# Mutating a minibinder against a Steroidobacter cytochrome P460 domain

Target sequence: MLLGQSASSEGTPAAAAPTTDRVGFPKDYRTRFKVLGVIVKEQALRVSTVYGNEQAATVTSRDHLPFPEGSIILVEFSDALRDANNQVVRDANGALQRGEVDHIDVMKRGKGFGETYGENRSGEWEFTGYRLDGSYTTPPEKSAQCAACHRTAGPENDFVFRMRAAPARM

Starting binder sequence: MVELLFEMESMKEFEALIEAFKEYLRENGEDPGEYISEIAVDLMGFPDVNGDLKGTADFIFEDEELAERFRKLAEEFIREYRR

This is the structural model for those sequences.
């Protein structure tokens, strides 16, 4: 790692990251994956919906860690739903509802994954971000910040924040 | 749930804040891993790991007392870090 020299001189840089996408666009995730939780962000006016595949869904507490190989965890980032007057729409419990999806961030656990992140590595997870049409918001070459953020969750949590998402607020 | 929003001026500042919170928990005889697993963290804006973070760290807590402890620590941390 070249300290300090990589800032801004080359579009994306110097931060080490995978050069190929081993995560993959999660086609039909809304029907194929289980909703693990919903996070309503009142101040940000956004809704995040967390999905996991069958492997990831087996982990419902810290006692079940680490996540199995092949686990996929996905966060769907949506703006809050708004009406024709640009006002937020709330459900019967007063919670913001999902509006238009901005993007999805996806992480996948695999044997040997993450090795190219260097000091930013968060275990055996790799990260990619997509729009719903499959185009990248974060291609693998630009995913080092995802790994760096998740590294702070620590190995004791298998690098995942909020391991068990609460059900949608009832 | 309690949502706390902090503007972060760099990824380094964010990392240092999380580490400071973990150290605070350890000093109180608490397991940082147990509490971190109950916090959702979202960085809004897409930080450049080689440059300054330009966005907001959104911390979501289920426990109101933990959120208040974090808020007080984070406010003091940010004041000292940017001094």
């Amino acid at each position: 790692m070249l300290l300090g020299q990589s800032a801004s001189s080359e579009g994306t840089p110097a931060a080490a990251a995978p050069t190929t996408d081993r995560v993959g666009f999660p086609k039909d995730y809304r029907t194929r994956f289980k909703v693990l939780g919903v996070i309503v962000k009142e101040q940000a006016l956004r809704v995040s919906t967390v999905y996991g595949n069958e492997q990831a869904a087996t982990v419902t507490s810290r006692d079940h860690l680490p996540f199995p190989e092949g686990s996929i965890i996905l966060v769907e980032f949506s703006d809050a739903l708004r009406d024709a007057n640009n006002q937020v729409v709330r459900d019967a419990n007063g919670a913001l509802q999902r509006g238009e999806v901005d993007h999805i961030d996806v992480m996948k656990r695999g044997k040997g994954f993450g090795e190219t992140y260097g000091e930013n590595r968060s275990g055996e997870w790799e990260f990619t971000g997509y729009r719903l049409d499959g185009s990248y918001t974060t291609p693998p070459e630009k995913s080092a910040q995802c790994a760096a953020c998740h590294r702070t969750a620590g190995p004791e949590n298998d690098f995942v924040f909020r391991m068990r998402a609460a059900p949608a607020r009832m | 749930m309690v949502e706390l929003l902090f503007e972060m001026e760099s990824m380094k500042e964010f990392e240092a804040l999380i580490e400071a919170f973990k150290e605070y928990l350890r000093e109180n005889g608490e397991d940082p891993g147990e509490y971190i697993s109950e916090i959702a963290v979202d960085l809004m804006g897409f930080p450049d790991v080689n440059g300054d973070l330009k966005g907001t760290a959104d911390f979501i807590f289920e426990d109101e007392e933990l959120a208040e402890r974090f808020r007080k620590l984070a406010e003091e941390f940010i004041r000292e870090y940017r001094r």

The target came from a Steroidobacter cytochrome P460 domain-containing protein, and the binder had 83 residues. The site included a target helix bearing Gln145, Cys149 and Thr152, the following loop through Phe161 and Arg162, and a strand and loop running from Ile39 to Gln43. All structures and binding outcomes here were computed, and none was measured. Each candidate was made from the best design so far, called the template, and compared with it.

## 1. Candidate S37Y/V41N/D58R

With S37Y/V41N/D58R, computed binding went down sharply, and the starting design remained the template. In that design, binder Ser37 in the second helix lay against target Arg62, strand residue Val41 met target Phe161, and Asp58 only grazed target Lys41 and Ala44.

The variant could not be placed reliably on the target. A bulky tyrosine, a polar amide beside Phe161 and a positive charge near Lys41 were all plausible liabilities, but their effects could not be separated.

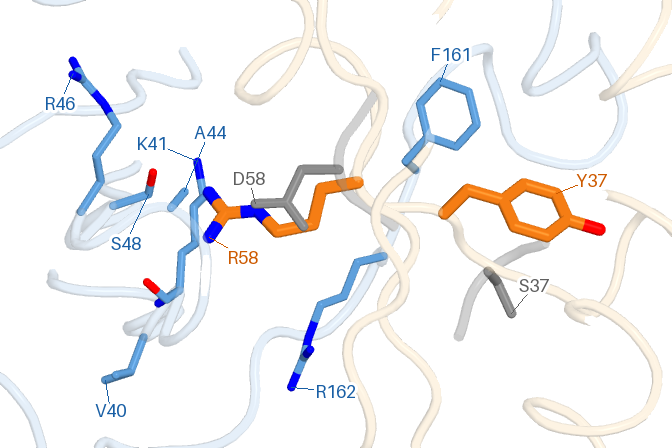
S37Y and D58R overlaid on the earlier pose near target Lys41, Ala44, Phe161 and Arg162, with old side chains gray, new ones orange and target residues blue. In every panel, a dashed line is a polar contact in that particular model; only those that persist from model to model count as bonds in the text.

## 2. Candidate S37A

S37A alone ranked far worse and was dropped. Besides touching target Arg62, binder Ser37 had made a backbone hydrogen bond with target Met163. Alanine retained the atoms for that bond, yet gave no dependable pose. The serine hydroxyl may have supported the local geometry, though the contacts did not show how.

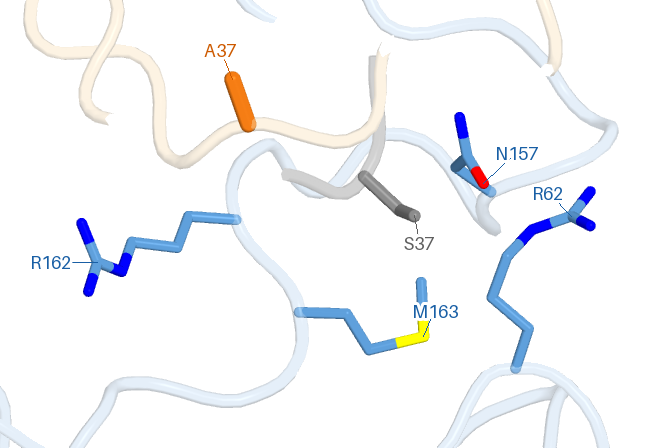
S37A overlaid on the earlier pose, with target Arg62, Asn157, Arg162 and Met163.

## 3. Candidate G33E

The modelled interface deteriorated with G33E, so glycine stayed. Binder Gly33, in the second helix, had hydrogen-bonded through its backbone to target Asn157. Glutamate kept that bond, reached across target Gly154, Pro155 and Glu156, and bonded to the Glu156 backbone.

It also put a negative charge near the Glu156 side chain, while binder Ser37 lost touch with target Arg62. Repulsion may have outweighed the added contact.

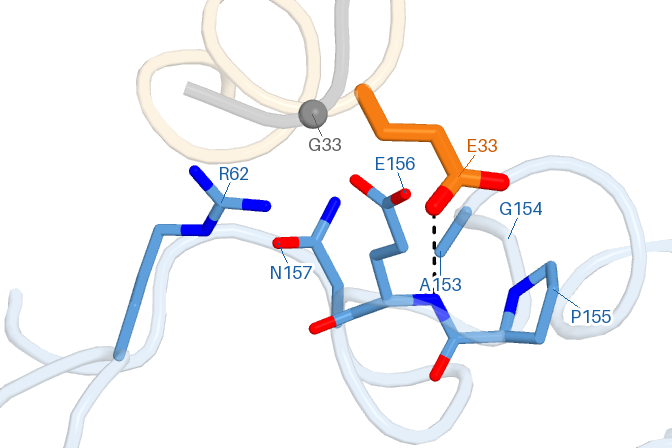
G33E beside target Gly154, Pro155, Glu156 and Asn157.

## 4. Candidate K22L

K22L was expected to reduce affinity greatly and was not kept. From the binder's first helix, Lys22 had donated a hydrogen bond to the backbone of target Thr152. Leucine's side chain had no donor to offer, and the complex could no longer be modelled with confidence, suggesting that this polar link helped position the helix.

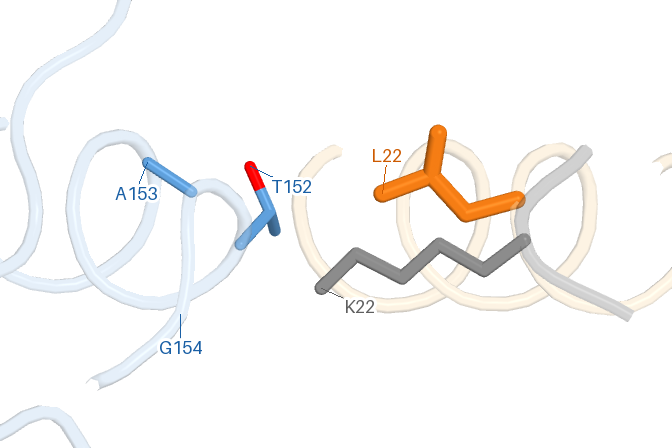
K22L overlaid on the earlier pose near target Thr152, Ala153 and Gly154.

## 5. Candidate L5F

L5F left computed binding essentially unchanged, and the template kept leucine. Both side chains rested against target Gln43 from the binder's first strand. The ring was apparently tolerated but found no new partner.

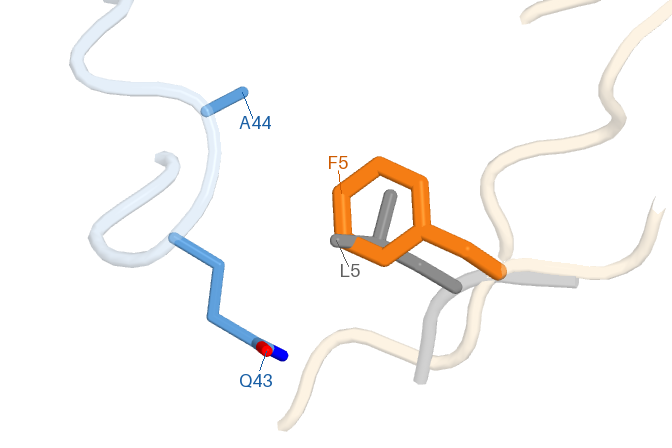
L5F next to target Gln43 and Ala44.

## 6. Candidate I18V

The I18V candidate ranked worse and was set aside. Binder Ile18, in the first helix, had leaned on target Thr152. Valine still did, and binder Met11 gained contact with target Cys149. Being one carbon smaller, valine probably filled the space beside the threonine less well.

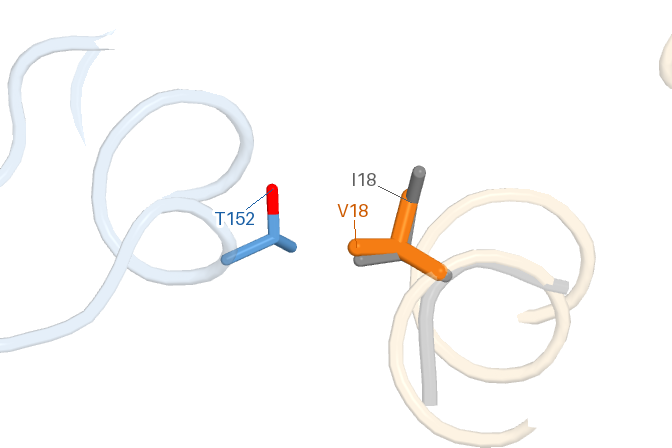
I18V facing target Thr152.

## 7. Candidate V49P

Computed binding went up with V49P, which became the template. Binder Val49 had sat in a loop against target Ala144 and Gln145. Proline kept both partners and added Ala15, near the target's N-terminus. Its compact nonpolar ring plausibly suited these small alanines, and its restricted backbone may have steadied the loop.

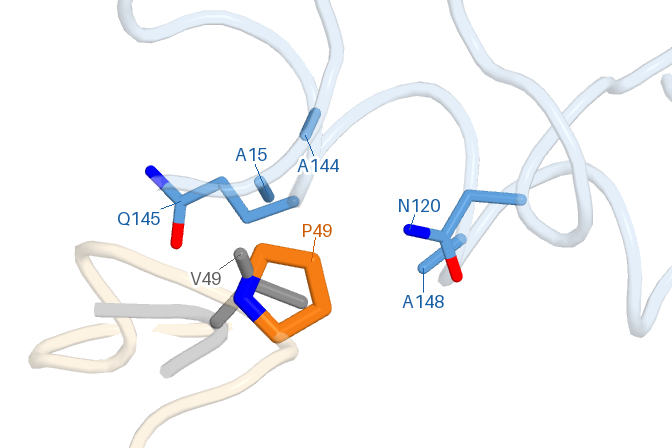
V49P among target Ala15, Asn120, Ala144, Gln145 and Ala148.

## 8. Candidate E38R/I39P/D42N

E38R/I39P/D42N ranked far below the template and was discarded. Binder Glu38 had only brushed target Arg162, while loop residue Ile39 had paired with that arginine backbone to backbone. Binder Asp42, on the second strand, had formed a salt bridge with target Lys41 and touched Phe77.

No trustworthy pose emerged. Arginine reversed a charge near Arg162, proline removed a backbone NH, and asparagine neutralized the partner of Lys41. Any of these could have contributed.

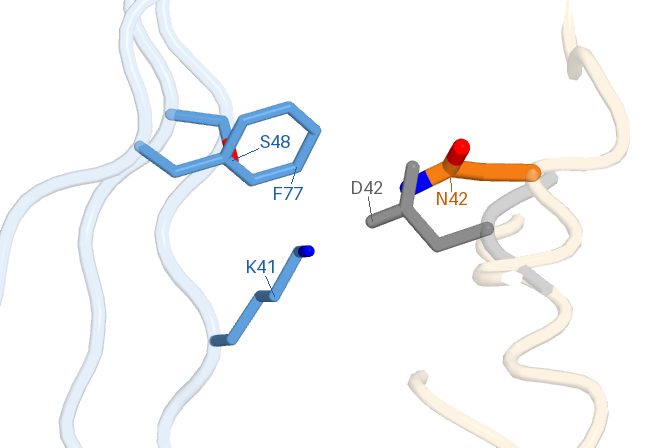
D42N overlaid on the earlier pose, with target Lys41, Ser48 and Phe77.

## 9. Candidate I60S

I60S improved the modelled interface and was carried forward. On the binder's third strand, Ile60 had pressed against target Ile39, whereas serine made only glancing contact with target Ile39, Lys41 and Arg162. Binder Asp58 now settled against Lys41.

Other contacts disappeared, including the bond from binder Ser37 to target Met163 and a salt bridge from binder Glu15 to target Arg151. The contacts therefore did not fully explain the gain, though a smaller side chain may have eased crowding.

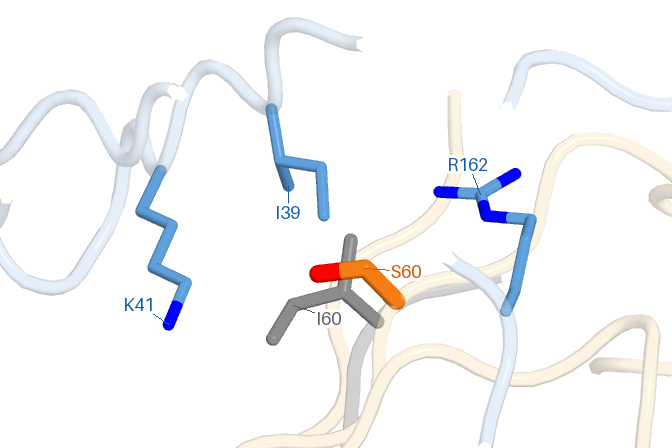
I60S near target Ile39, Lys41 and Arg162.

## 10. Candidate D42W

Predicted affinity fell steeply with D42W, and aspartate was retained. Tryptophan lay against target Ile39, Lys41 and Phe77 but gave up the salt bridge to Lys41. Binder Glu3 also lost its hydrogen bonds with target Glu42 and Gln43.

New polar contacts with target Arg162, Met163 and Arg164 did not compensate. The large ring probably shifted the binder enough to disrupt the Glu3 network.

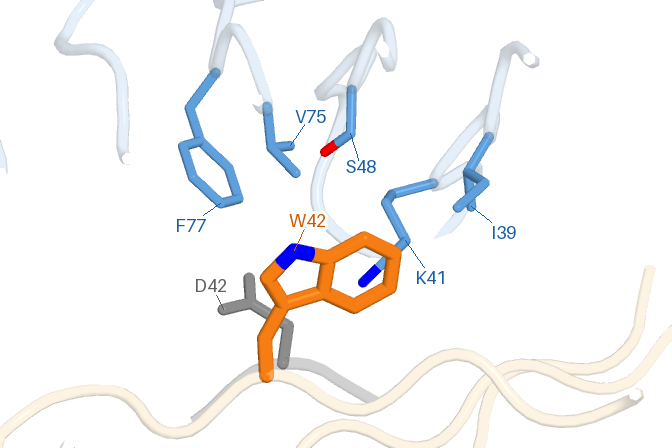
D42W beside target Ile39, Lys41, Val75 and Phe77.

## 11. Candidate L43D

The modelled interface deteriorated badly with L43D, leaving the template as it was. Binder Leu43, on the second strand, had covered target Cys149, but aspartate made no lasting target contact. Binder Glu62 also lost its salt bridge to target Arg162, although other salt bridges appeared. A short, charged side chain was likely a poor match for the largely nonpolar cysteine.

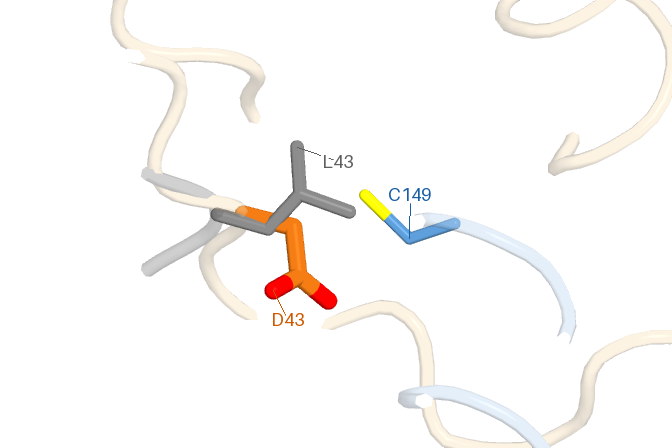
L43D opposite target Cys149.

## 12. Candidate I36L/F46P/L53G

Together, I36L/F46P/L53G were expected to enhance affinity, and all three entered the template. In the binder's second helix, Ile36 had rested on target Ala153 and Phe161, which leucine touched only lightly. Binder loop position 46 went from no persistent contact as phenylalanine to meeting target Gln145 as proline. Position 53 engaged the target with neither residue.

Binder Asn50 also gained a hydrogen bond to the backbone of target Pro13 and contact with Ala15. A reshaped loop was a reasonable explanation, but no single mutation could be credited.

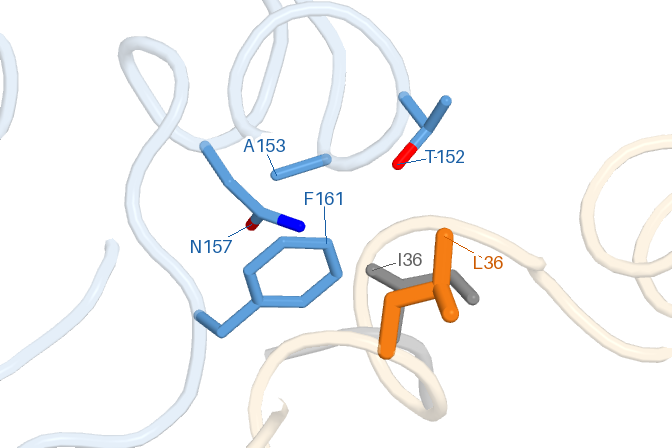
I36L near target Thr152, Ala153, Asn157 and Phe161.

## 13. Candidate S60F

S60F ranked worse, so serine remained. Phenylalanine made fuller contact with target Ile39 and Lys41, but binder Asp58 came away from Lys41 and binder Met1 from target Arg162. As with the earlier isoleucine, bulk here seemed to come at the expense of neighboring contacts.

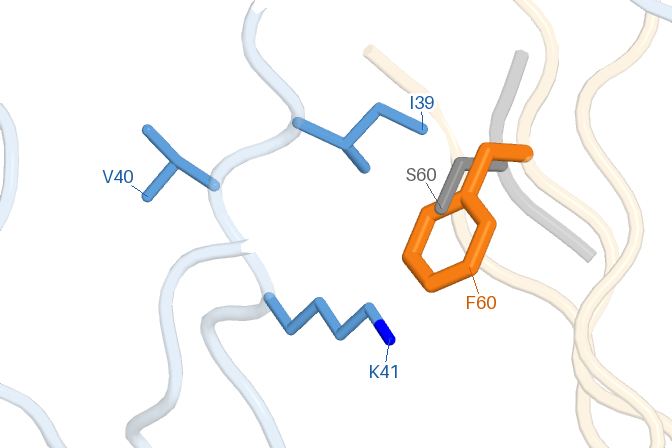
S60F against target Ile39, Val40 and Lys41.

## 14. Candidate G33E/E38D/E62D

Computed binding went down with G33E/E38D/E62D, and none was adopted. Binder Glu33 again added hydrogen bonds while approaching the like-charged target Glu156. The shortened binder Asp38 and Asp62 kept their salt bridges to target Arg169 and Arg162, respectively, though position 62 lost its close packing.

Binder Glu15, Leu43 and Pro46 lost their contacts along the target helix. G33E had been unfavorable alone, but the share of each mutation here was unresolved.

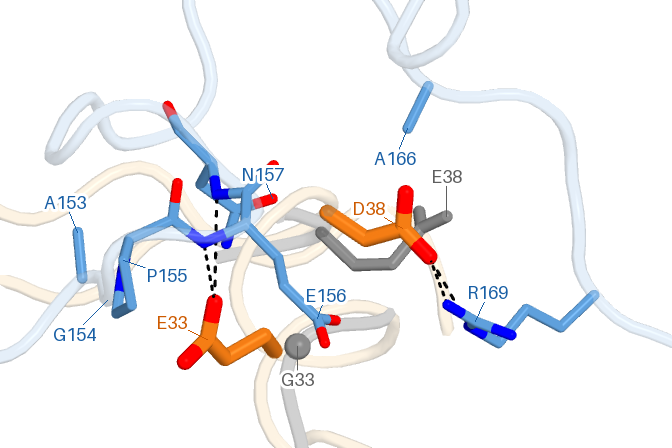
G33E and E38D with target Gly154, Glu156, Asn157, Ala166 and Arg169.

## 15. Candidate E15D

E15D ranked much worse and was not retained. Glu15, in the binder's first helix, had lain against target Thr152, whereas the shorter aspartate formed a salt bridge with target Arg151. Binder Leu43 left target Cys149, and binder Pro49 and Asn50 lost contacts with target Ala15 and Pro13. Glutamate's length, more than its charge, appeared to keep the binder seated.

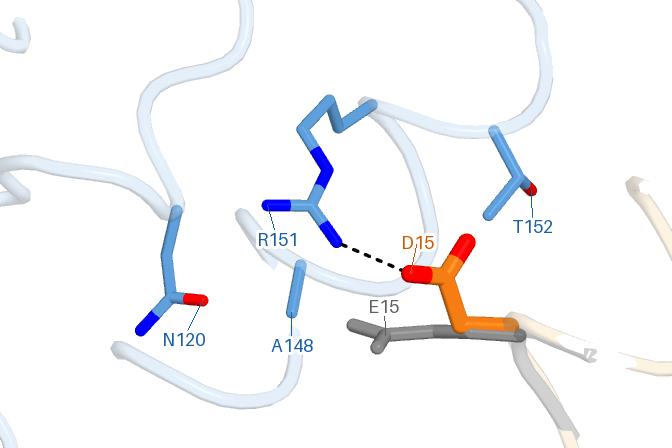
E15D near target Ala148, Arg151 and Thr152.

## The final design and what the target favored

The best design was candidate 12, carrying I36L/F46P/V49P/L53G/I60S. It ranked far better than the start, with a confidently predicted interface.

Final binder sequence: MVELLFEMESMKEFEALIEAFKEYLRENGEDPGEYLSEIAVDLMGPPDPNGDGKGTADFSFEDEELAERFRKLAEEFIREYRR

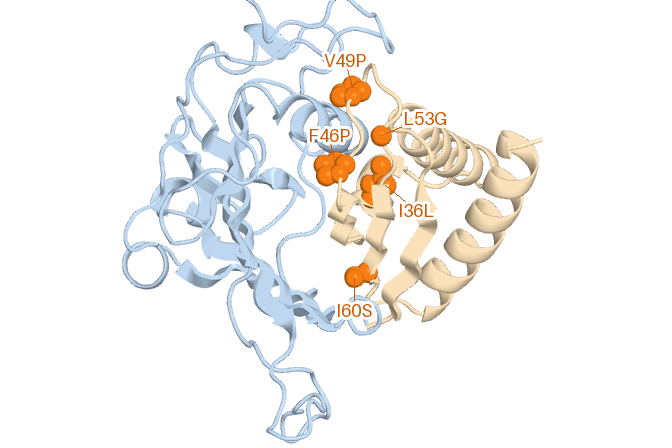
The final complex, with the target pale blue, the binder pale orange and side chains that differ from the start as orange spheres.

Along the target helix, the predictions favored nonpolar cover for Cys149 and Thr152, supplied by binder Phe14, Ile18 and Leu43, together with the full reach of Glu15 and a hydrogen-bond donor at Lys22. Proline suited binder position 49, between that helix and target Ala15.

Elsewhere, the modelled interface rested on binder Glu3 bonding around target Gln43, Val41 meeting target Phe161, and backbone pairing between binder Ile39 and target Arg162. Acidic binder residues 38, 58 and 62 faced target Arg169, Lys41 and Arg162, respectively. The predictions preferred Gly33, Ser37, Asp42 and Ser60 in the binder. They disfavored bulk at 42 or 60, shortening at 15 or 18, an acid at 43, and glutamate at 33 beside target Glu156, even when such mutations created new contacts.